Reshaping a nanobody against a HigA antidote protein

A phenylalanine sits on a loop of this target, with a proline on one side and a glutamate on the other. The protein is a bacterial addiction module antidote of the HigA family, and the site around that ring mixes greasy side chains, exposed backbone and charged residues. The binder is a nanobody of 121 residues.

The target sequence is: MRLPTHRAPTSPGEMLKEEFLEPFELTQAELSRRMRVTPRVVNEICQGKRAITPRTAILLSDVLGTQPDFWLHCRLKWDLWHEYKRMKRKIA

The starting nanobody is: QVQLVESGGGSVQAGGSLRLSCAASGYITIIGLSAWFRQAPGKGDERVAVIFSRNGDANYADSVKGRFTISQDNAKNTVYLQMNSLKPEDTALYYCASRIQLRDGGVYINWGQGTQVTVSS

This is the structural model for those sequences.
């Protein structure tokens, strides 16, 4: 089993901002309009204040051209890394 | 490995038209988000157009609205830029970028090397 690295994986919000929005010069407003969600939904995802649900993962994938489960895998890696770190702190 | 290769550049008189192509090669599952950028001599990059892969919606820079059209042919893994009513200020190196998902599930941004467009007055 590969253990988590010393560095956290890329968060879903960081992935969205740095690998999709910034390189293509897309605004959060532009993305939210195409997803048919409020700009608050996109903003909170980017800030890490909102988890990506299966529904929003599908909406993101339809607009950005990813596989439907790509975003859920990003969330899974992020959540597992932080939970492993949290559990290690309580044990130690 | 995926390569993006631009073609269709060249020299044209003002008012003319050119059609640029950006073809992806290799074993890919999905071409996702795609865009055309341009770099004029001594200037920074400008996003000319972006296409959202599923429904073909597009956004354009104000400087090219009504004159340029981005499109995508998923069967050919190719993104196009139709440039009409060309002006000397459109002279630039035009290059494409695409967000590509490979068969192994990896998602990567790929950049082409560019094709020169020169518009003389």
């Amino acid at each position: 089993m590969r253990l988590p690295t010393h560095r956290a994986p890329t968060s879903p919000g960081e992935m969205l901002k740095e690998e999709f929005l910034e390189p293509f010069e897309l605004t959060q407003a532009e993305l939210s309009r195409r997803m048919r969600v409020t700009p608050r939904v996109v903003n909170e995802i980017c800030q890490g204040k909102r988890a990506i649900t299966p529904r929003t993962a599908i909406l993101l994938s339809d607009v950005l051209g990813t596989q439907p489960d790509f975003w859920l895998h990003c969330r899974l890696k992020w959540d597992l890394w932080h939970e492993y770190k949290r559990m290690k702190r309580k044990i130690a | 490995q995926v390569q993006l290769v631009e073609s269709g550049g060249g020299s044209v008189q003002a008012g003319g038209s050119l059609r640029l192509s950006c073809a992806a090669s290799g074993y890919i599952t999905i071409i996702g988000l795609s865009a055309w950028f341009r770099q004029a001599p001594g200037k920074g990059d400008e996003r000319v157009a972006v296409i959202f892969s599923r429904n073909g919606d597009a956004n354009y820079a104000d400087s090219v609205k009504g004159r340029f059209t981005i499109s995508q042919d998923n069967a050919k893994n190719t993104v196009y830029l139709q440039m009409n009513s060309l002006k000397p200020e459109d002279t630039a190196l035009y290059y494409c970028a695409s967000r590509i998902q490979l068969r192994d599930g990896g998602v990567y941004i790929n950049w082409g090397q560019g094709t020169q467009v020169t518009v003389s007055s």

All structures here are computed, and every gain or loss in binding is a prediction that has not been measured. Residues are numbered straight along each chain, without an antibody numbering scheme. Each round makes replacements in the binder and compares the result with the reference, meaning the best design up to that point.

Q: What happens with L to W at position 33? This CDR1 leucine rests against the target's loop phenylalanine, F24, and nearby L26.

A: The variant underperforms badly in silico, and the starting design remains the reference. No reliable pose emerges. Tryptophan is hydrophobic too, but its broad, rigid rings may not fit the space leucine occupies.

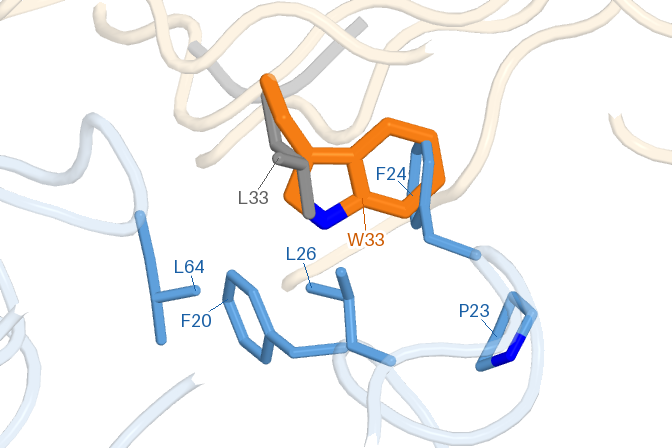
L to W at position 33, laid onto the earlier pose near target F20, F24 and L26, with the old side chain gray, the new one orange and target residues blue. Only one of the repeated predictions is pictured each time, with dashes for its possible hydrogen bonds; only those that persist from model to model count as bonds in the text.

Q: How does F to D at position 52 fare? The phenylalanine, in CDR2, lies against the target's L26, R34 and V63.

A: It is strongly disfavored by the calculation, which cannot place the binder with confidence. Aspartate might seem a partner for R34, but it likely gives up too much nonpolar contact and puts a charge beside greasy residues.

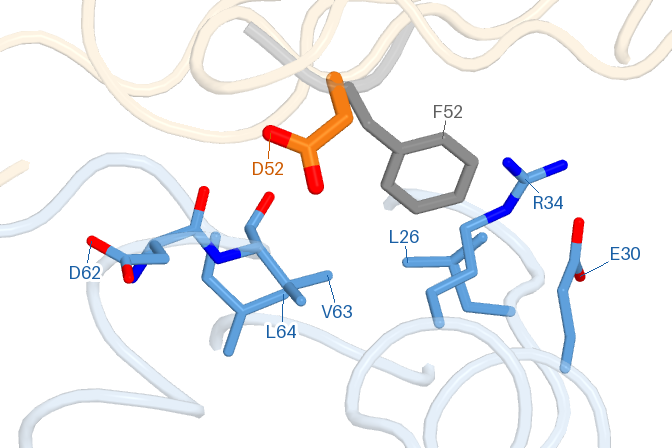
F to D at position 52, laid onto the earlier pose beside target L26, R34 and V63.

Q: What about S to N at position 34 together with R to L at position 99? The CDR1 serine only grazes target F24. The CDR3 arginine leans on target E19, F20 and F24 and forms a salt bridge with E19.

A: Predicted affinity is about the same, so neither is kept. N34 remains marginal, and L99 keeps the two target rings but loses E19. Elsewhere, binder R54 gains hydrogen bonds to the backbone of target G65 and T66. The salt bridge may be dispensable, or gains may offset its loss.

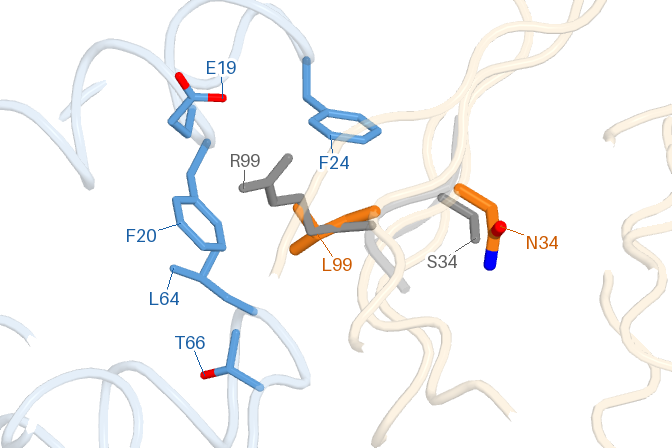
R to L at position 99 and S to N at position 34, with target E19, F20 and F24.

Q: Next come I to L at position 30 and V to Y at position 50. The CDR1 isoleucine brushes target G65 and Q67, and the CDR2 valine brushes target L26. What follows?

A: The pair is expected to hurt a great deal and is dropped. There is no trustworthy pose. Crowding by the much larger tyrosine is plausible, but the two effects cannot be separated.

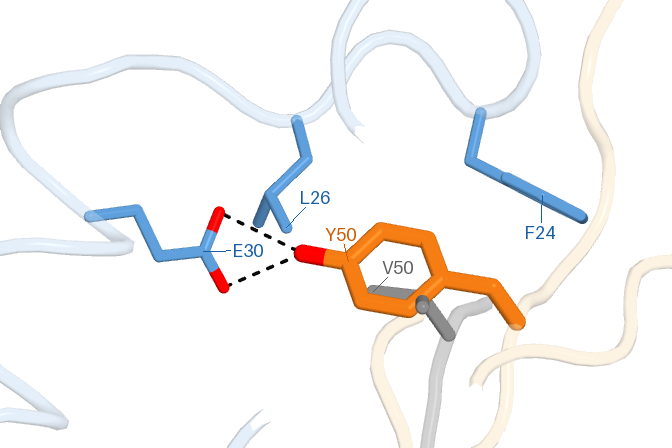
V to Y at position 50, with target F24, L26 and E30.

Q: What does L to A at position 33 do, shortening the side chain that meets target F24 and L26?

A: The calculation heavily disfavors it and finds no convincing pose. Alanine probably leaves a gap. With the tryptophan result, this suggests that the spot needs a side chain of a particular size.

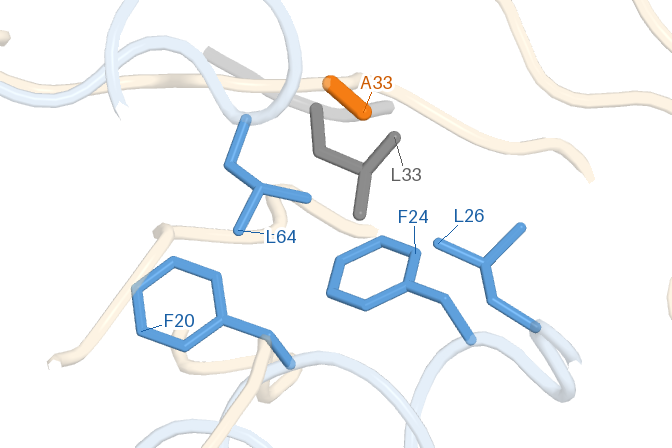
L to A at position 33, laid onto the earlier pose near target F24 and L26.

Q: And L to H at position 33, at that same contact with target F24 and L26?

A: A large drop in affinity is predicted, again without a dependable pose, so leucine stays. Histidine is closer in size but flat and polar. Shape and hydrophobicity both seem to matter here.

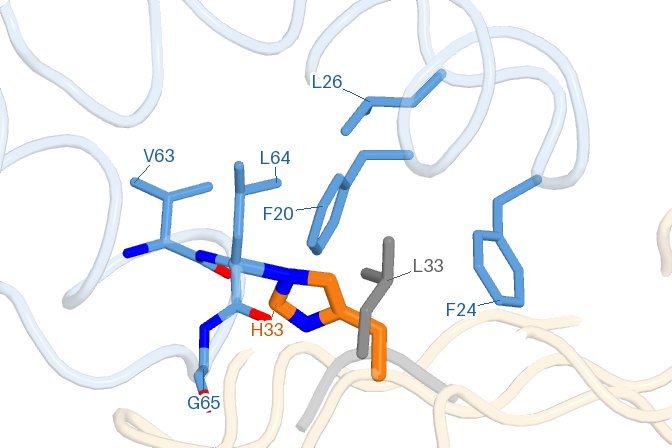
L to H at position 33, with target F20, F24, L26 and L64.

Q: What comes of G to S at position 32? This CDR1 glycine makes only glancing contact with target L64 and G65.

A: It outperforms the reference in silico and takes its place. S32 hydrogen bonds to the backbone of target L64 and nestles against G65, while binder R54 picks up backbone bonds to target G65 and T66. A small polar residue likely suits this exposed main chain, satisfying it without needing much room.

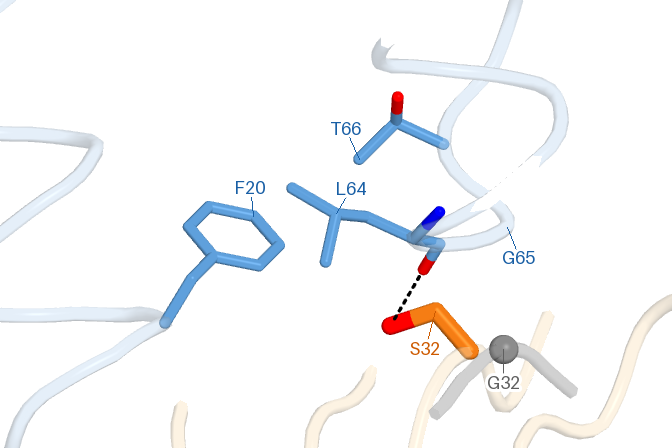
G to S at position 32, with target L64, G65 and T66.

Q: How about V to L at position 107? In the current reference, this CDR3 valine sits against target F20 and F70.

A: This is expected to enhance affinity, and L107 joins S32 in the reference. Leucine touches the same two rings, so the contacts alone do not explain the gain. Its longer reach may give a closer fit.

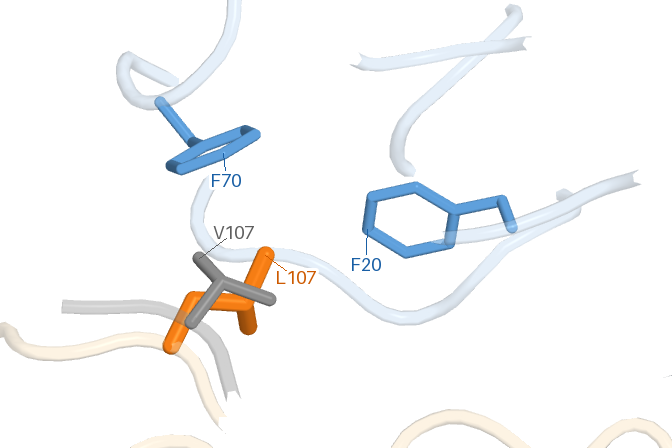
V to L at position 107, with target F20 and F70.

Q: What is the effect of G to D at position 105, a CDR3 residue with no consistent target contact?

A: The calculation sees no real difference, and glycine stays. D105 touches target F70 and H73 and hydrogen bonds to H73, but it also approaches the like charge of target D69. Binder R54 loses a salt bridge with target D62. These gains and costs may cancel.

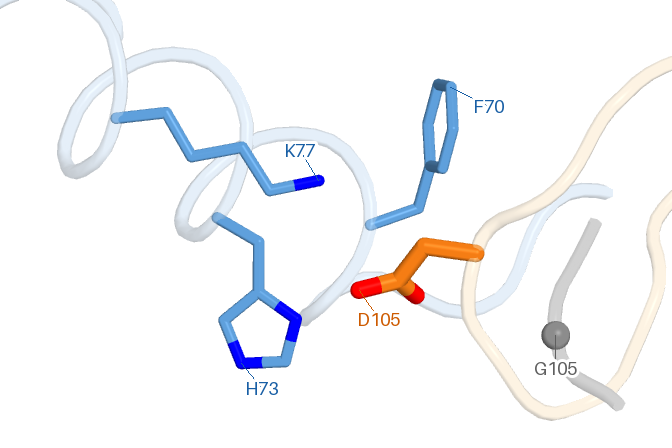
G to D at position 105, with target F70, H73 and K77.

Q: Where do N to T at position 55 and Q to I at position 101 lead? The CDR2 asparagine has no lasting target contact, and the CDR3 glutamine lies against target Q67.

A: Together they are strongly favored by the calculation, and both enter the reference. T55 just skims target D62 and V63, whereas I101 settles onto target F20, T66 and F70. Binder L33 gains contact with target F20 and binder F52 with target L64, though some contacts around target S61, G65 and Q67 disappear. Putting a greasy side chain on the aromatic patch is a plausible cause, but neither replacement is tested alone.

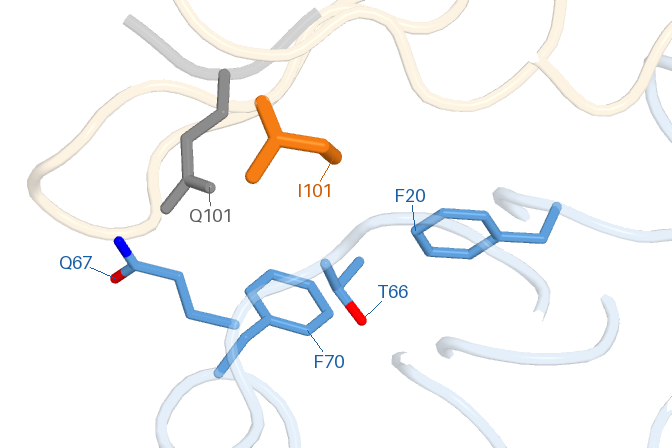
Q to I at position 101, with target F20, T66, Q67 and F70.

Q: What happens with F to N at position 52, whose ring now spans target L26, R34, V63 and L64?

A: It is expected to reduce affinity sharply and is discarded. The binder shifts, with N52 touching target F24 and bonding to the backbone of L64. Binder S32 loses its own bond to that backbone, and binder L33 leaves target F20 and L26. Even without a charge, a small polar residue seems unable to hold the ring's place.

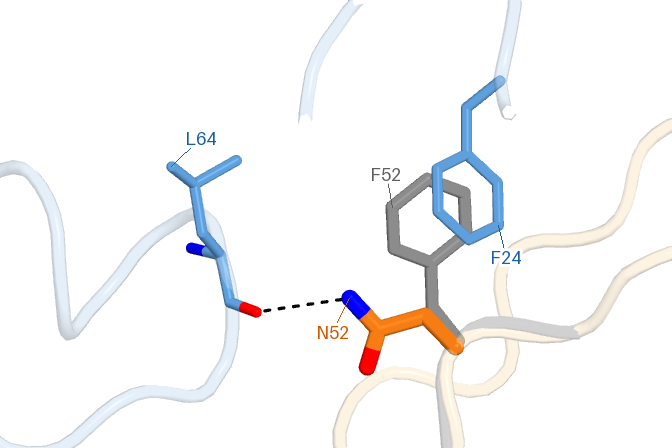
F to N at position 52, with the old binder laid onto the new pose beside target F24 and L64.

Q: How does I to F at position 30 do, where isoleucine only brushes target G65 and Q67?

A: It underperforms in silico, and isoleucine stays. F30 does lie against target G65, so the contacts leave the loss unexplained. This rather polar edge may offer an aromatic ring little reward.

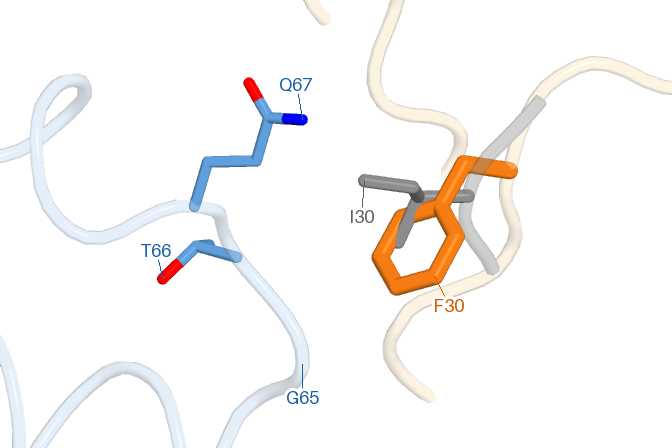
I to F at position 30, with target G65, T66 and Q67.

Q: What about D to E at position 57 with S to W at position 98? The CDR2 aspartate presses on target R34 and forms a salt bridge with it, while the CDR3 serine hardly reaches target F24.

A: The combination is heavily disfavored by the calculation and is set aside, with no credible pose. Glutamate keeps the charge but lengthens the side chain, and tryptophan adds considerable bulk. Either could be responsible.

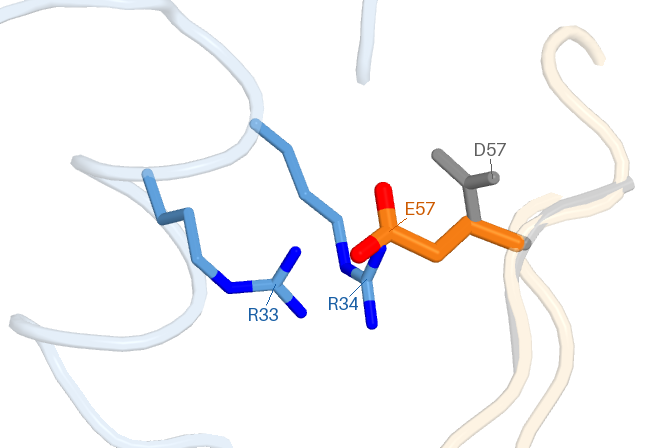
D to E at position 57, laid onto the earlier pose beside target R33 and R34.

Q: What does I to K at position 109 bring? This CDR3 isoleucine covers target P23 and F24.

A: The variant falls far behind the reference in silico and is not kept. K109 leaves both residues for a salt bridge with target E19, and binder R47 loses its bond to the backbone of target E25. An exposed ion pair probably cannot repay the lost hydrophobic cover.

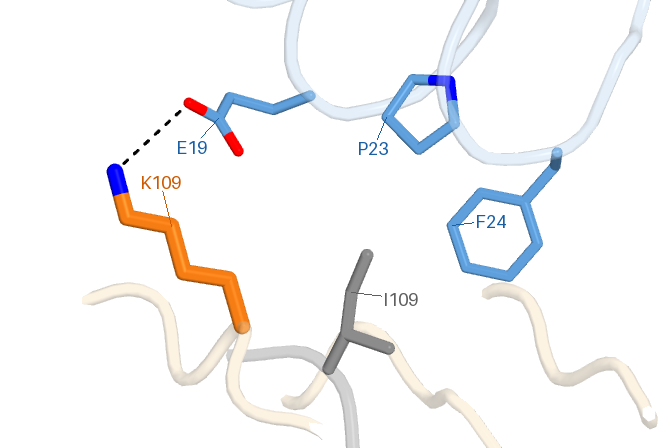
I to K at position 109, with target E19, P23 and F24.

Q: And I to L at position 109, again starting from the contact with target P23 and F24?

A: It is expected neither to help nor to hurt, so the reference is unchanged. L109 keeps both contacts, while binder L107 trades target F20 for F70. Nonpolar character seems to count for more here than exact branching.

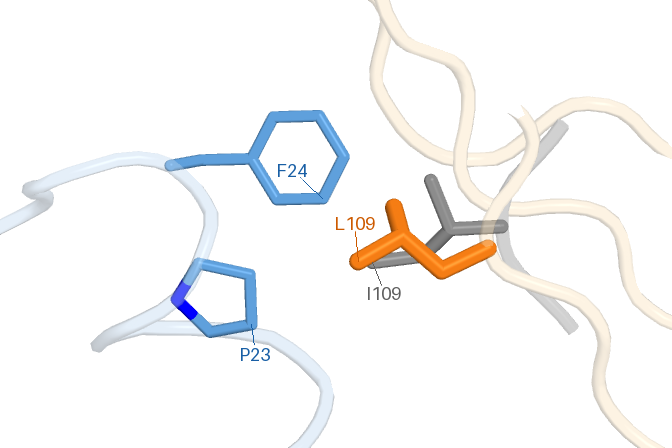
I to L at position 109, with target P23 and F24.

Q: How does S to K at position 32 fare, given the serine's hydrogen bond to the backbone of target L64?

A: It is expected to hurt substantially, and serine stays. K32 bonds to the backbone of target G65 instead. Binder L33 loses target F20 and L26, and binder R47 loses its backbone bond to target F24. The long side chain likely unseats its neighbors where serine fits neatly.

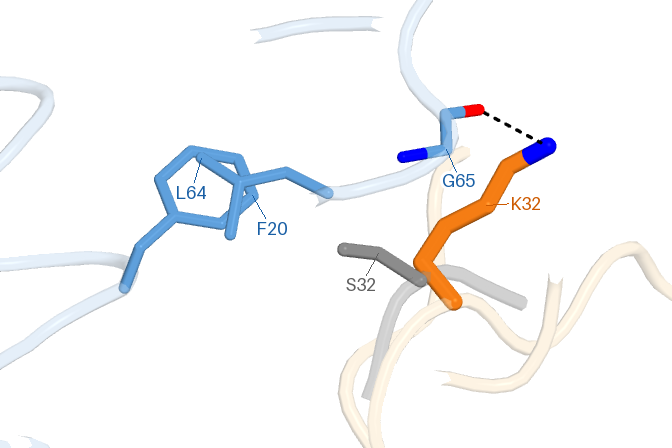
S to K at position 32, with target F20, L64 and G65.

Q: What follows from L to P at position 107, where leucine now touches target M15, E19 and F20?

A: Proline is expected to reduce affinity and is not adopted. It meets target M15, F20 and F70 but loses E19, and binder R47 lets go of the target's E25 backbone. Like valine, proline has less reach than leucine, and it may also constrain the loop.

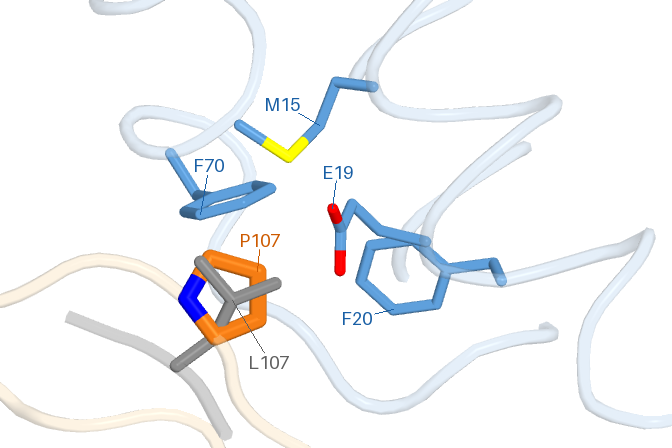
L to P at position 107, with target M15, E19, F20 and F70.

Q: What comes of F to M at position 52, at the contact with target L26, R34, V63 and L64?

A: It underperforms by a wide margin in silico, and no pose is well supported, so phenylalanine stays. Methionine is hydrophobic but slender and flexible. Alongside aspartate and asparagine, it suggests that this spot needs the broad, rigid ring.

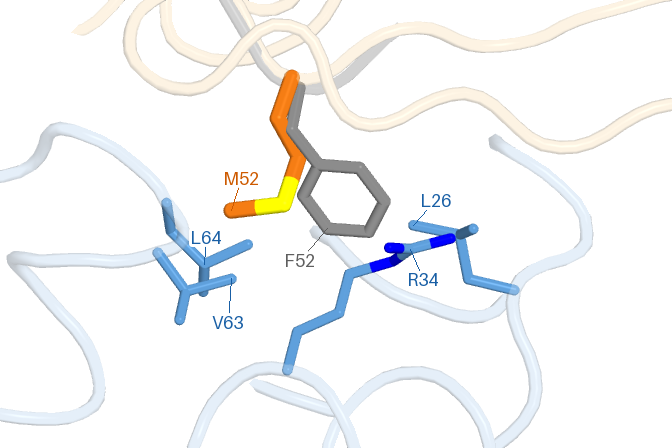
F to M at position 52, laid onto the earlier pose beside target L26, R34, V63 and L64.

The best design overall carries G to S at position 32, N to T at position 55, Q to I at position 101 and V to L at position 107. It far outperforms the starting nanobody in silico, and its interface is predicted with confidence.

Its sequence is: QVQLVESGGGSVQAGGSLRLSCAASGYITIISLSAWFRQAPGKGDERVAVIFSRTGDANYADSVKGRFTISQDNAKNTVYLQMNSLKPEDTALYYCASRIILRDGGLYINWGQGTQVTVSS

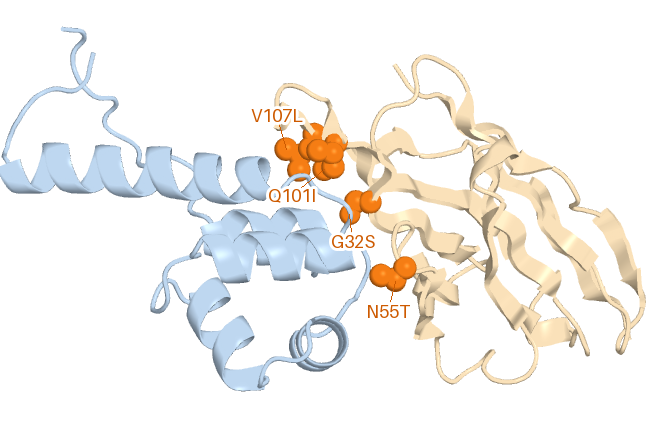
The whole final complex, with the target pale blue, the binder pale orange and the side chains that differ from the start as orange spheres.

For this target, the predictions favor well-fitted hydrophobic cover. Binder L33 lies against target F20, F24, L26 and L64, and binder F52 against target L26, R34, V63 and L64. Neither tolerates any replacement tried. Position 109 wants a nonpolar residue, isoleucine or leucine, over target P23 and F24. Leucine is preferred at position 107 beside target M15 and F20, and isoleucine at position 101, introduced together with T55, covers target F20 and F70.

Around that core, the predictions favor a small hydrogen-bonding residue at position 32, facing the target's L64 backbone. The modelled interface also has framework R47 holding the backbone of target F24 and E25, binder D57 and N59 engaging target R34, and binder R99 pairing with target E19, though none of these is tested alone. The calculation advises against shrinking, enlarging or adding polarity at position 33, giving up the ring at 52, placing lysine at 32 or 109, and introducing phenylalanine at 30 or proline at 107.